The target was an SRPBCC family protein from Undibacterium, with the sequence: MSSTEKAMQRQLIEAETNYVLKAPCSRVFAYLSNPANDKIWQGSCVDAQLHAPQPAAGAEYSIKFSFLGRKMDFRARILEVQPESSYAFEVLDGPFYYKGQYRFEADGQHTRIHWHFAAEPGKFFGILPASILRKVLVSQIEKDFITLDRLLAA

The site lay mainly on its β-strands, with adjoining loop and helix residues. The binder was a nanobody, which began as: DVQLVESGGGLVQPGGSLRLSCAASGRTFSLYPMGWFRQAPGKEREFVVAINWYGTTYDAVSLEGRFTISRDNAKNTVYLQINSLRPEDTAVYYCASSSSIRAEDVRSADEYDYWGQGTLVTVSS

The predicted pose of the binder on its target:
């Protein structure tokens, strides 16, 4: 098997980045830890619906993405909601598995976010190399943080 | 290759405490669940504690909270803190890791594909 064929069959995409939002941590956490808001601040998110009265560990949600020309429907679960500290999630059902975590630190009236994401898309994106896919994912979430920063500044 | 190496076992008095370490190598472990299991002589291997990649921990209810797992991703190491040691805690303790970033049942030994050699903990009577 070529290195490219192995990457496509067992591709693990891990991506992470840091960002500083100008809003207080309590406000950033409250907005971001509700996945129903993802359709508002994430450019690739075309729909999101929380299937519980409020975001909490074990709560499920539906989320739809359009990314790299592919539409994807997922059912996901919130894994952890630690106030002003951590929010984590994973796929339960969909075209491929992913999981992610946001970690939050207050920095005065600002918020430091660390985003950590992993996915196993397999052949879903065809022959696109893992390094390219990772770079596009990081670029997209960084644009999304810029959008979120503007939303929360108003 | 993935390797897990436990250390810190030994002879301890009842009521004492012990901290076990599991040094992991061969890949980034921050994406995977890690667990501690134990096996006493003549008994089946049993679940003790686990930690998932984002930090949530799971423990065996029968152990009454005496066992705590922690993780240091920078050192690629997991720890097991054992408090209020009892003679029935005498066992070989194993560190384990899943081969999948998706873990369905972190309490089940079947979830784990990589295992350390084990470290013996003996609690004197």
């Amino acid at each position: 098997m070529s290195s490219t064929e192995k990457a496509m069959q067992r591709q693990l995409i891990e991506a992470e980045t840091n960002y500083v939002l100008k809003a207080p941590c309590s406000r950033v956490f409250a907005y971001l830890s509700n996945p129903a808001n993802d359709k508002i601040w994430q450019g690739s998110c075309v729909d999101a619906q929380l299937h519980a009265p409020q975001p909490a560990a074990g709560a499920e949600y539906s989320i739809k993405f359009s990314f790299l020309g592919r539409k994807m429907d997922f059912r996901a679960r919130i894994l952890e909601v630690q106030p002003e500290s951590s929010y984590a999630f994973e796929v339960l059902d969909g075209p491929f598995y992913y999981k992610g975590q946001y970690r939050f630190e207050a920095d005065g009236q600002h918020t430091r976010i660390h985003w950590h994401f992993a996915a196993e898309p397999g052949k879903f994106f065809g022959i696109l190399p893992a390094s390219i896919l990772r770079k596009v994912l990081v670029s997209q979430i960084e644009k999304d943080f810029i959008t979120l920063d503007r939303l929360l500044a108003a | 290759d993935v390797q897990l190496v436990e250390s810190g076992g030994g002879l301890v008095q009842p009521g004492g405490s012990l901290r076990l370490s599991c040094a992991a190598s061969g890949r980034t472990f921050s994406l995977y669940p890690m667990g501690w299991f134990r096996q006493a002589p003549g008994k089946e291997r049993e679940f003790v504690v686990a930690i998932n990649w984002y930090g949530t921990t799971y423990d065996a209810v029968s152990l009454e909270g005496r066992f705590t797992i922690s993780r240091d991703n920078a050192k690629n190491t997991v720890y097991l803190q054992i408090n209020s040691l009892r003679p029935e805690d005498t066992a070989v303790y194993y560190c384990a890791s899943s081969s999948s970033i998706r873990a369905e049942d972190v309490r089940s030994a079947d979830e784990y594909d990589y295992w350390g050699q084990g470290t013996l903990v003996t609690v004197s009577s």

All structures and binding effects described here were computed, and none was tested by experiment. Numbering ran sequentially along each chain, without an antibody scheme, and residues belong to the binder unless assigned to the target. Each step modified the best design so far, called the parent, and was compared with it.

When L31K/Y54R was applied, predicted binding went down sharply. In the parent, L31 of CDR1 lay against target E14 and H116, and Y54 of CDR2 against target L79, E80 and A88. The variant could not be placed reliably, perhaps because charged side chains suited these strand surfaces poorly.

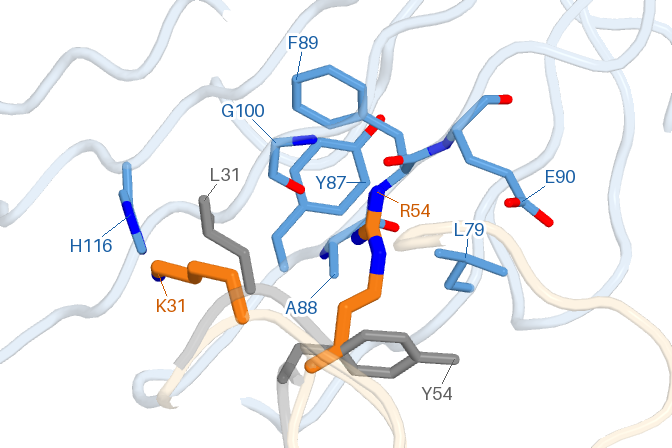
L31K/Y54R is overlaid on the parent's pose, with old side chains gray, new ones orange and target residues, including L79, A88 and H116, blue. Throughout, dashed lines are the polar contacts of just the one model drawn; the discussion ignores those that don't recur across predictions.

L31M/Y54H/I101N rendered the binder less potent in prediction. It altered the same positions along with I101 of CDR3, which had rested among target L12, Y97, K99, A118 and E120. No dependable complex emerged to show which change was responsible.

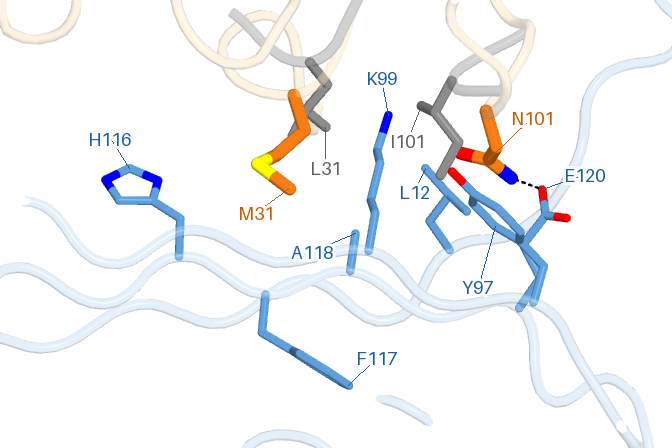
I101N and L31M are shown with target Y97, K99 and H116.

Where L31H/Y32F was made, modeled affinity slipped. A polar ring replaced the leucine beside target E14 and H116, while Y32, which only grazed target L12, lost its hydroxyl. The variant's placement was uncertain, and the starting design remained the parent.

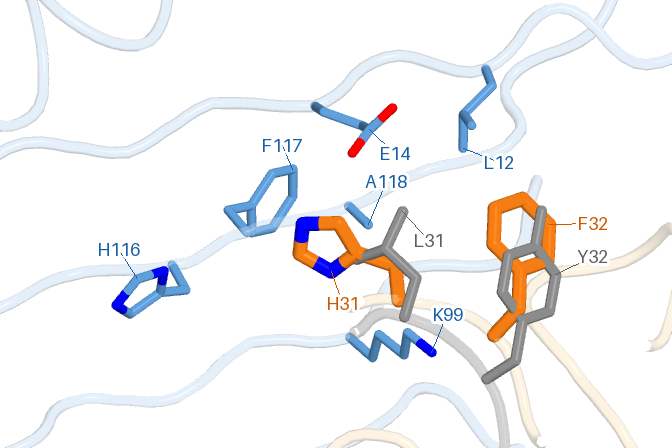
L31H/Y32F is shown with target L12, E14 and H116.

The computed effect of L31M/S99G was favorable. M31 kept the backbone hydrogen bond to target K99 and extended its packing beyond target E14 and H116 to K99, F117 and A118, suggesting that the flexible methionine fitted the strands more closely. S30 gained a hydrogen bond to target E14, and Y32 settled against target L12. G99 only brushed target R10, although glycine could have helped by loosening CDR3. Both changes were carried forward.

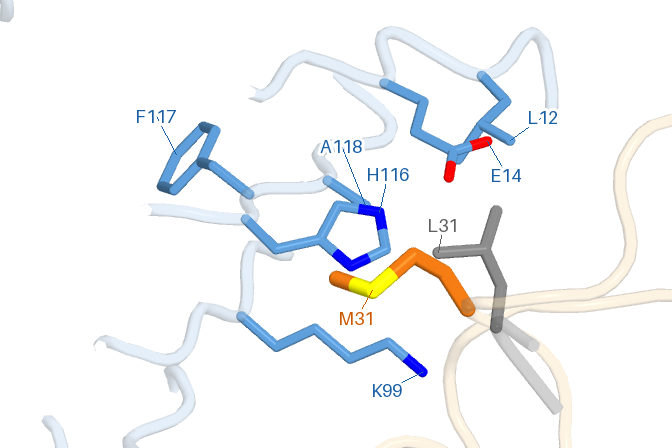
L31M is shown with target E14, K99, H116, F117 and A118.

I101N/A103V made predicted binding stronger. N101 packed less widely than isoleucine, retaining target L12 and Y97, but formed backbone hydrogen bonds with target Y97 as well as K99. V103, like the alanine before it, made no lasting contact. Elsewhere R27 met target Q11, Y32 hydrogen-bonded to the backbone of target L12, and T56 to target E80. These gains may have offset the lost packing, and the variant became the parent.

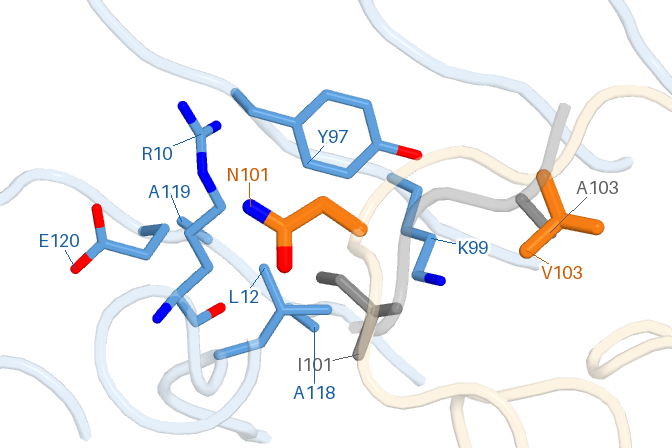
I101N/A103V is shown with target L12, Y97 and K99.

When M31K/Y32E/G99S was applied, expected binding fell steeply. Charges replaced both the methionine on the strands and the tyrosine against target L12, while position 99 regained its serine. No reliable pose resulted, plausibly because CDR1 had lost nonpolar packing.

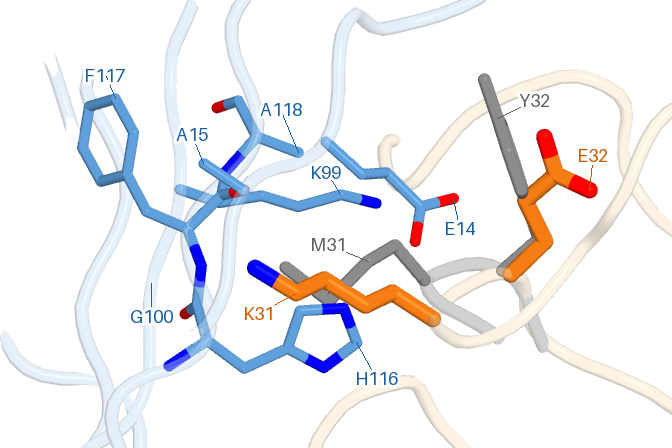
M31K and Y32E are overlaid on the parent's pose near target E14, K99 and H116.

Y54L/A109L left the modeled binder far less potent. Y54 had covered target L79, E80 and A88 and made a backbone hydrogen bond with target Q101, whereas A109 had no persistent contact. The lost ring was the more obvious suspect, but without a trustworthy pose neither change could be blamed alone.

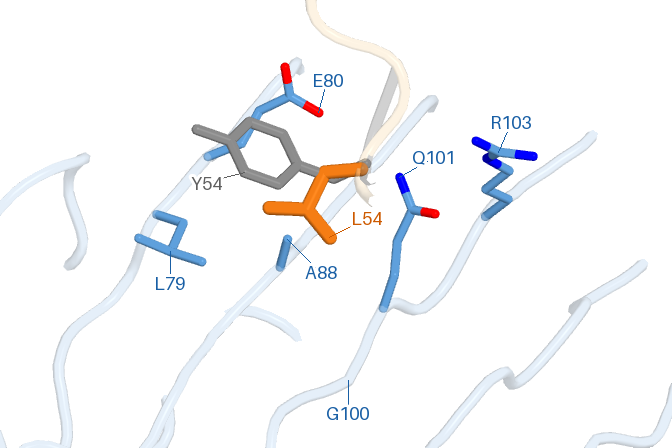
Y54L is overlaid on the parent's pose near target L79, E80 and A88.

Where M31W/W53H/Y54Q was made, predicted affinity dropped markedly, and the binding geometry was unresolved. W53 had lain across target L79, K99 and G100, where the absence of a side chain on glycine probably left room for a broad ring. Shrinking both CDR2 aromatics while enlarging residue 31 may have spoiled the fit of both loops.

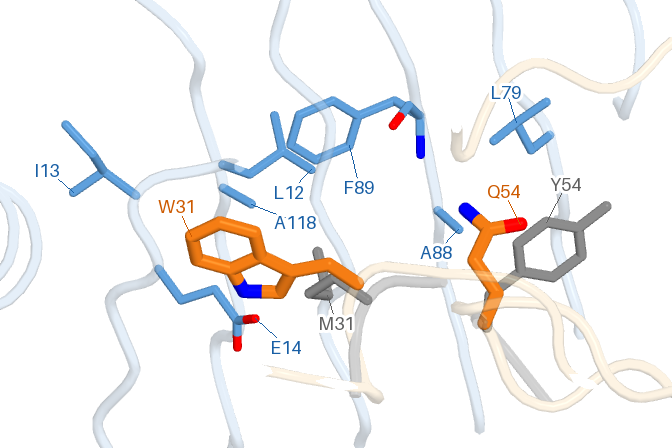
M31W and Y54Q are overlaid on the parent's pose near target E14, L79 and A88.

The modeled effect of Y32L/N101F was strongly unfavorable. F101 reached further than asparagine, adding packing on target K99, A118, A119 and E120, and S100 engaged target R10 and E120. However, the pose shifted, L32 lost hold of target L12, and the contacts of R27 with target Q11 and T56 with target E80 disappeared. Broader CDR3 contact was evidently not sufficient.

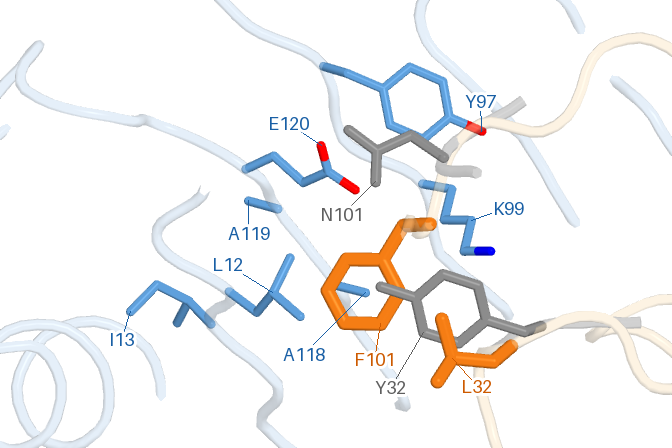
Y32L/N101F is shown with target L12, Y97 and E120.

W53I/Y54W/N101Y made computed binding much weaker. A branched side chain replaced the flat ring over target G100, and bulkier residues replaced those beside target A88 and Y97. A mismatch of shape was possible, but no credible pose was available to confirm it.

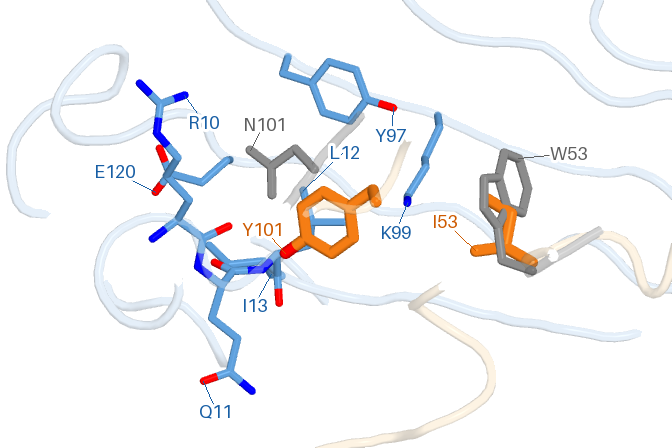
N101Y and W53I are overlaid on the parent's pose with target L12, Y97 and K99.

When G99I/N101K/Y114L was applied, predicted binding went down substantially. K101 lost the packing and hydrogen bonds that asparagine had made, perhaps because lysine was poorly tolerated near target L12, Y97 and the positively charged K99. I99 now touched target A7, which residue 114 no longer grazed, and E104 formed a salt bridge with target R77, but these gains did not compensate.

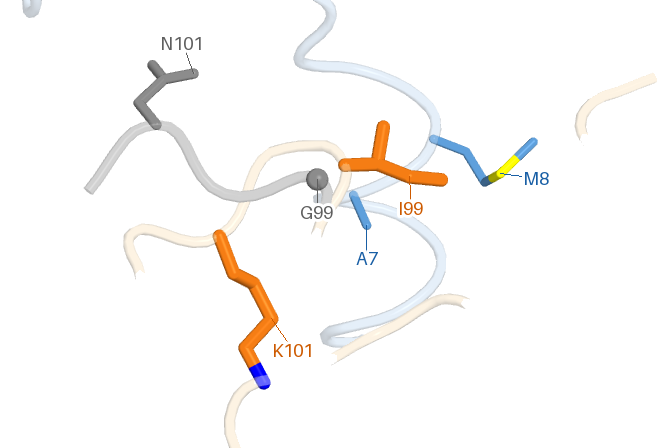
N101K and G99I are shown with target A7 and M8, with the parent overlaid on the variant's pose.

S30H/W53Y/Y54W rendered the binder far less potent in the calculations, with no well-defined pose. It removed the serine that hydrogen-bonded to target E14 and exchanged both rings beside target L79. Keeping CDR2 aromatic was therefore not enough in this combination.

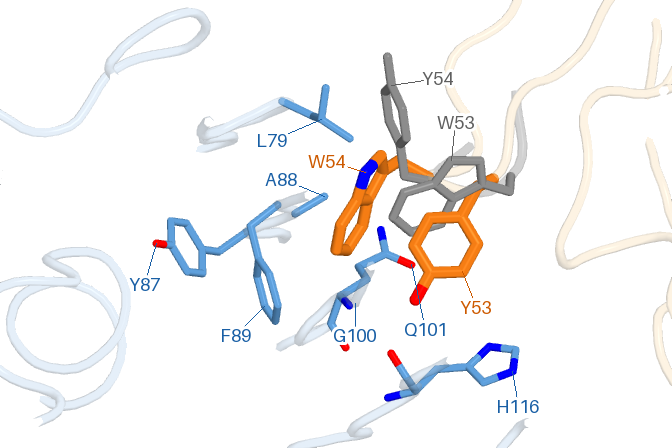
Y54W and W53Y are overlaid on the parent's pose near target L79, A88 and G100.

Where R27L/W53Q was made, expected affinity fell a long way. R27 had leaned on target Q11, and W53 on target L79, K99 and G100. The new contacts could not be established, but a small, polar glutamine seemed unlikely to replace the packing surface of tryptophan.

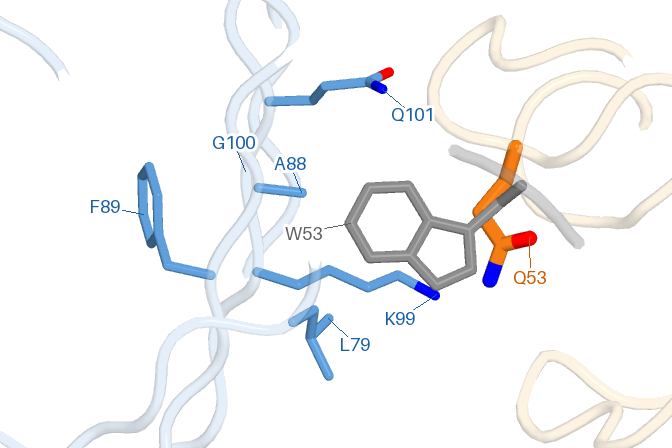
W53Q is shown with target L79, K99 and G100.

The predicted effect of P33A/Y54L/N101I was strongly favorable. In a shifted pose, the restored I101 packed against target L12, Y97, K99, A118, A119 and E120, with backbone hydrogen bonds to target K99 and E120. L54 kept target L79 and A88, left E80, and joined W53 against target Q101. S100 engaged target R10 and E120, while the R27 contact and the hydrogen bonds of Y32 and T56 were lost.

Residue 33 made no stable contact before or after, although removing proline may have let CDR1 adjust. Y54L had earlier appeared in a much poorer variant, so its value probably depended on the accompanying residues. All three changes passed into the new parent.

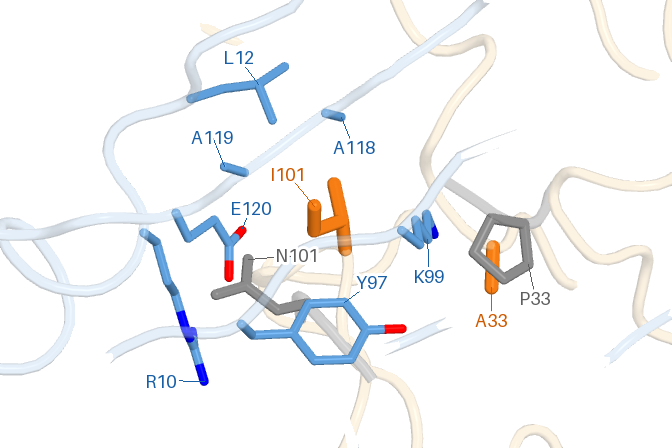
N101I and P33A are shown with target L12, Y97, K99 and E120.

T28D/D113H made modeled binding much weaker. T28 had hydrogen-bonded to target E14, whereas D28 placed a negative charge beside that glutamate. D113 had formed a salt bridge with target R10, whereas H113 merely brushed target M1. Both changes appeared to worsen the match of charges.

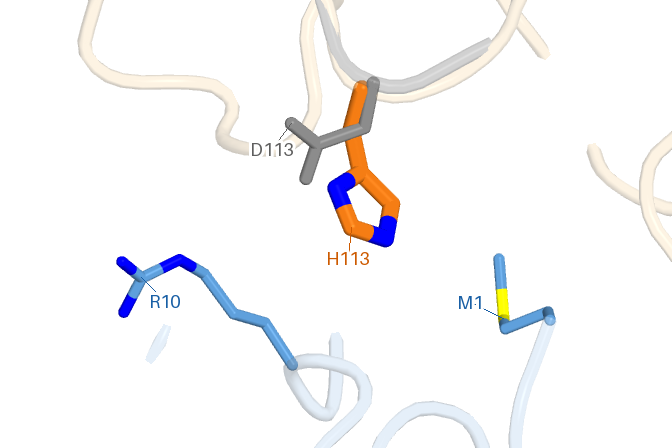
D113H is shown with target M1 and R10.

When G99Y/S100E/R102N was applied, computed binding declined sharply. S100 had packed against target R10 and hydrogen-bonded to target E120, while R102 had lain on target Y97 and bonded to the backbone of target L92. Glutamate may have repelled target E120, asparagine may have been too short, and tyrosine may have crowded the loop, but the pose was too uncertain to tell.

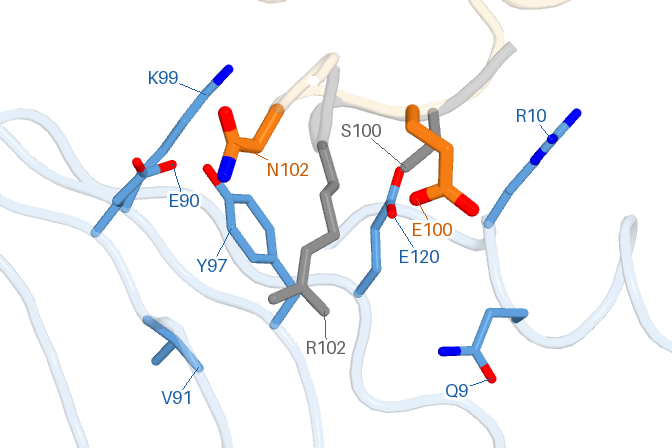
R102N and S100E are overlaid on the parent's pose near target R10, Y97 and E120.

M31L/S98P left the binder far less potent in prediction. L31 kept the backbone hydrogen bond to target K99 and gained target L12, but no longer packed against target K99 or F117, and S30 lost its bond to target E14. This agreed with the earlier gain involving methionine. However, P98, although it made no lasting contact, could also have distorted CDR3.

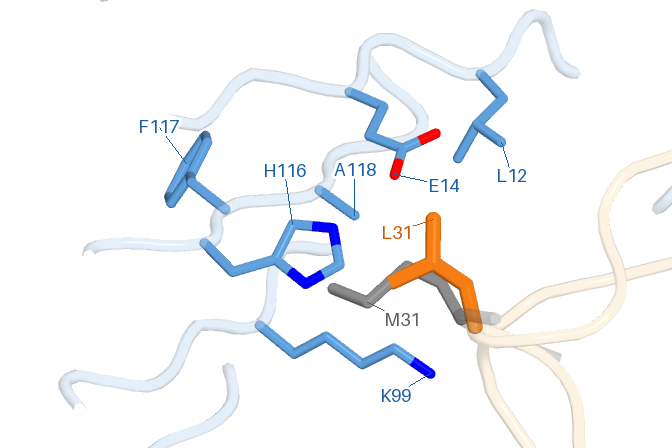
M31L is shown with target L12, E14, K99 and F117.

The best design overall came from the P33A/Y54L/N101I step and was predicted to bind far better than the start, with a confidently modeled interface. It carried L31M/P33A/Y54L/S99G/A103V and had the sequence: DVQLVESGGGLVQPGGSLRLSCAASGRTFSMYAMGWFRQAPGKEREFVVAINWLGTTYDAVSLEGRFTISRDNAKNTVYLQINSLRPEDTAVYYCASSGSIRVEDVRSADEYDYWGQGTLVTVSS

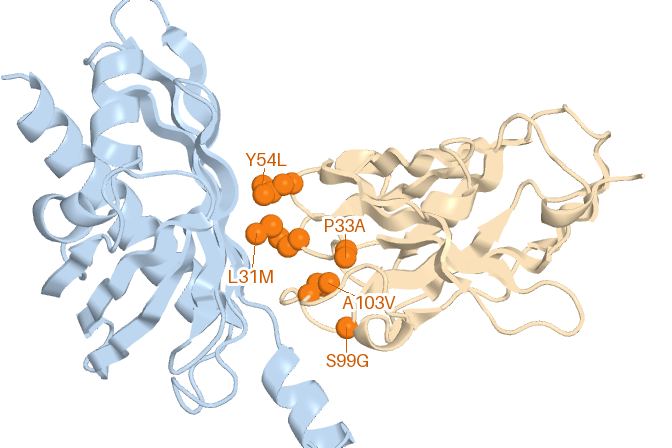
The final complex is shown with the target pale blue, the binder pale orange and side chains that differ from the start as orange spheres.

Taken together, the predictions favored hydrophobic side chains from all three CDRs, although no step tested a change alone. The preferred set was a flexible methionine at 31 against target H116 to A118, tyrosine at 32 on target L12, a broad tryptophan at 53 over target G100, and isoleucine at 101 among target L12, Y97 and A118. Position 54 covered target L79 and A88 with tyrosine or, alongside A33 and I101, with leucine. Asparagine also served at 101 in one setting, and backbone hydrogen bonds from 31 and 101 to target K99 persisted in every parent.

Around this core, the models favored polar partners: small hydroxyl residues at 28 and 30 for target E14, serine at 100 for target E120, arginine at 102 for target L92 and Y97, and aspartate at 113 for target R10. They disfavored combinations that replaced W53 or Y32, put positive charges at 31, 54 or 101, or brought acidic side chains close to the target's glutamates.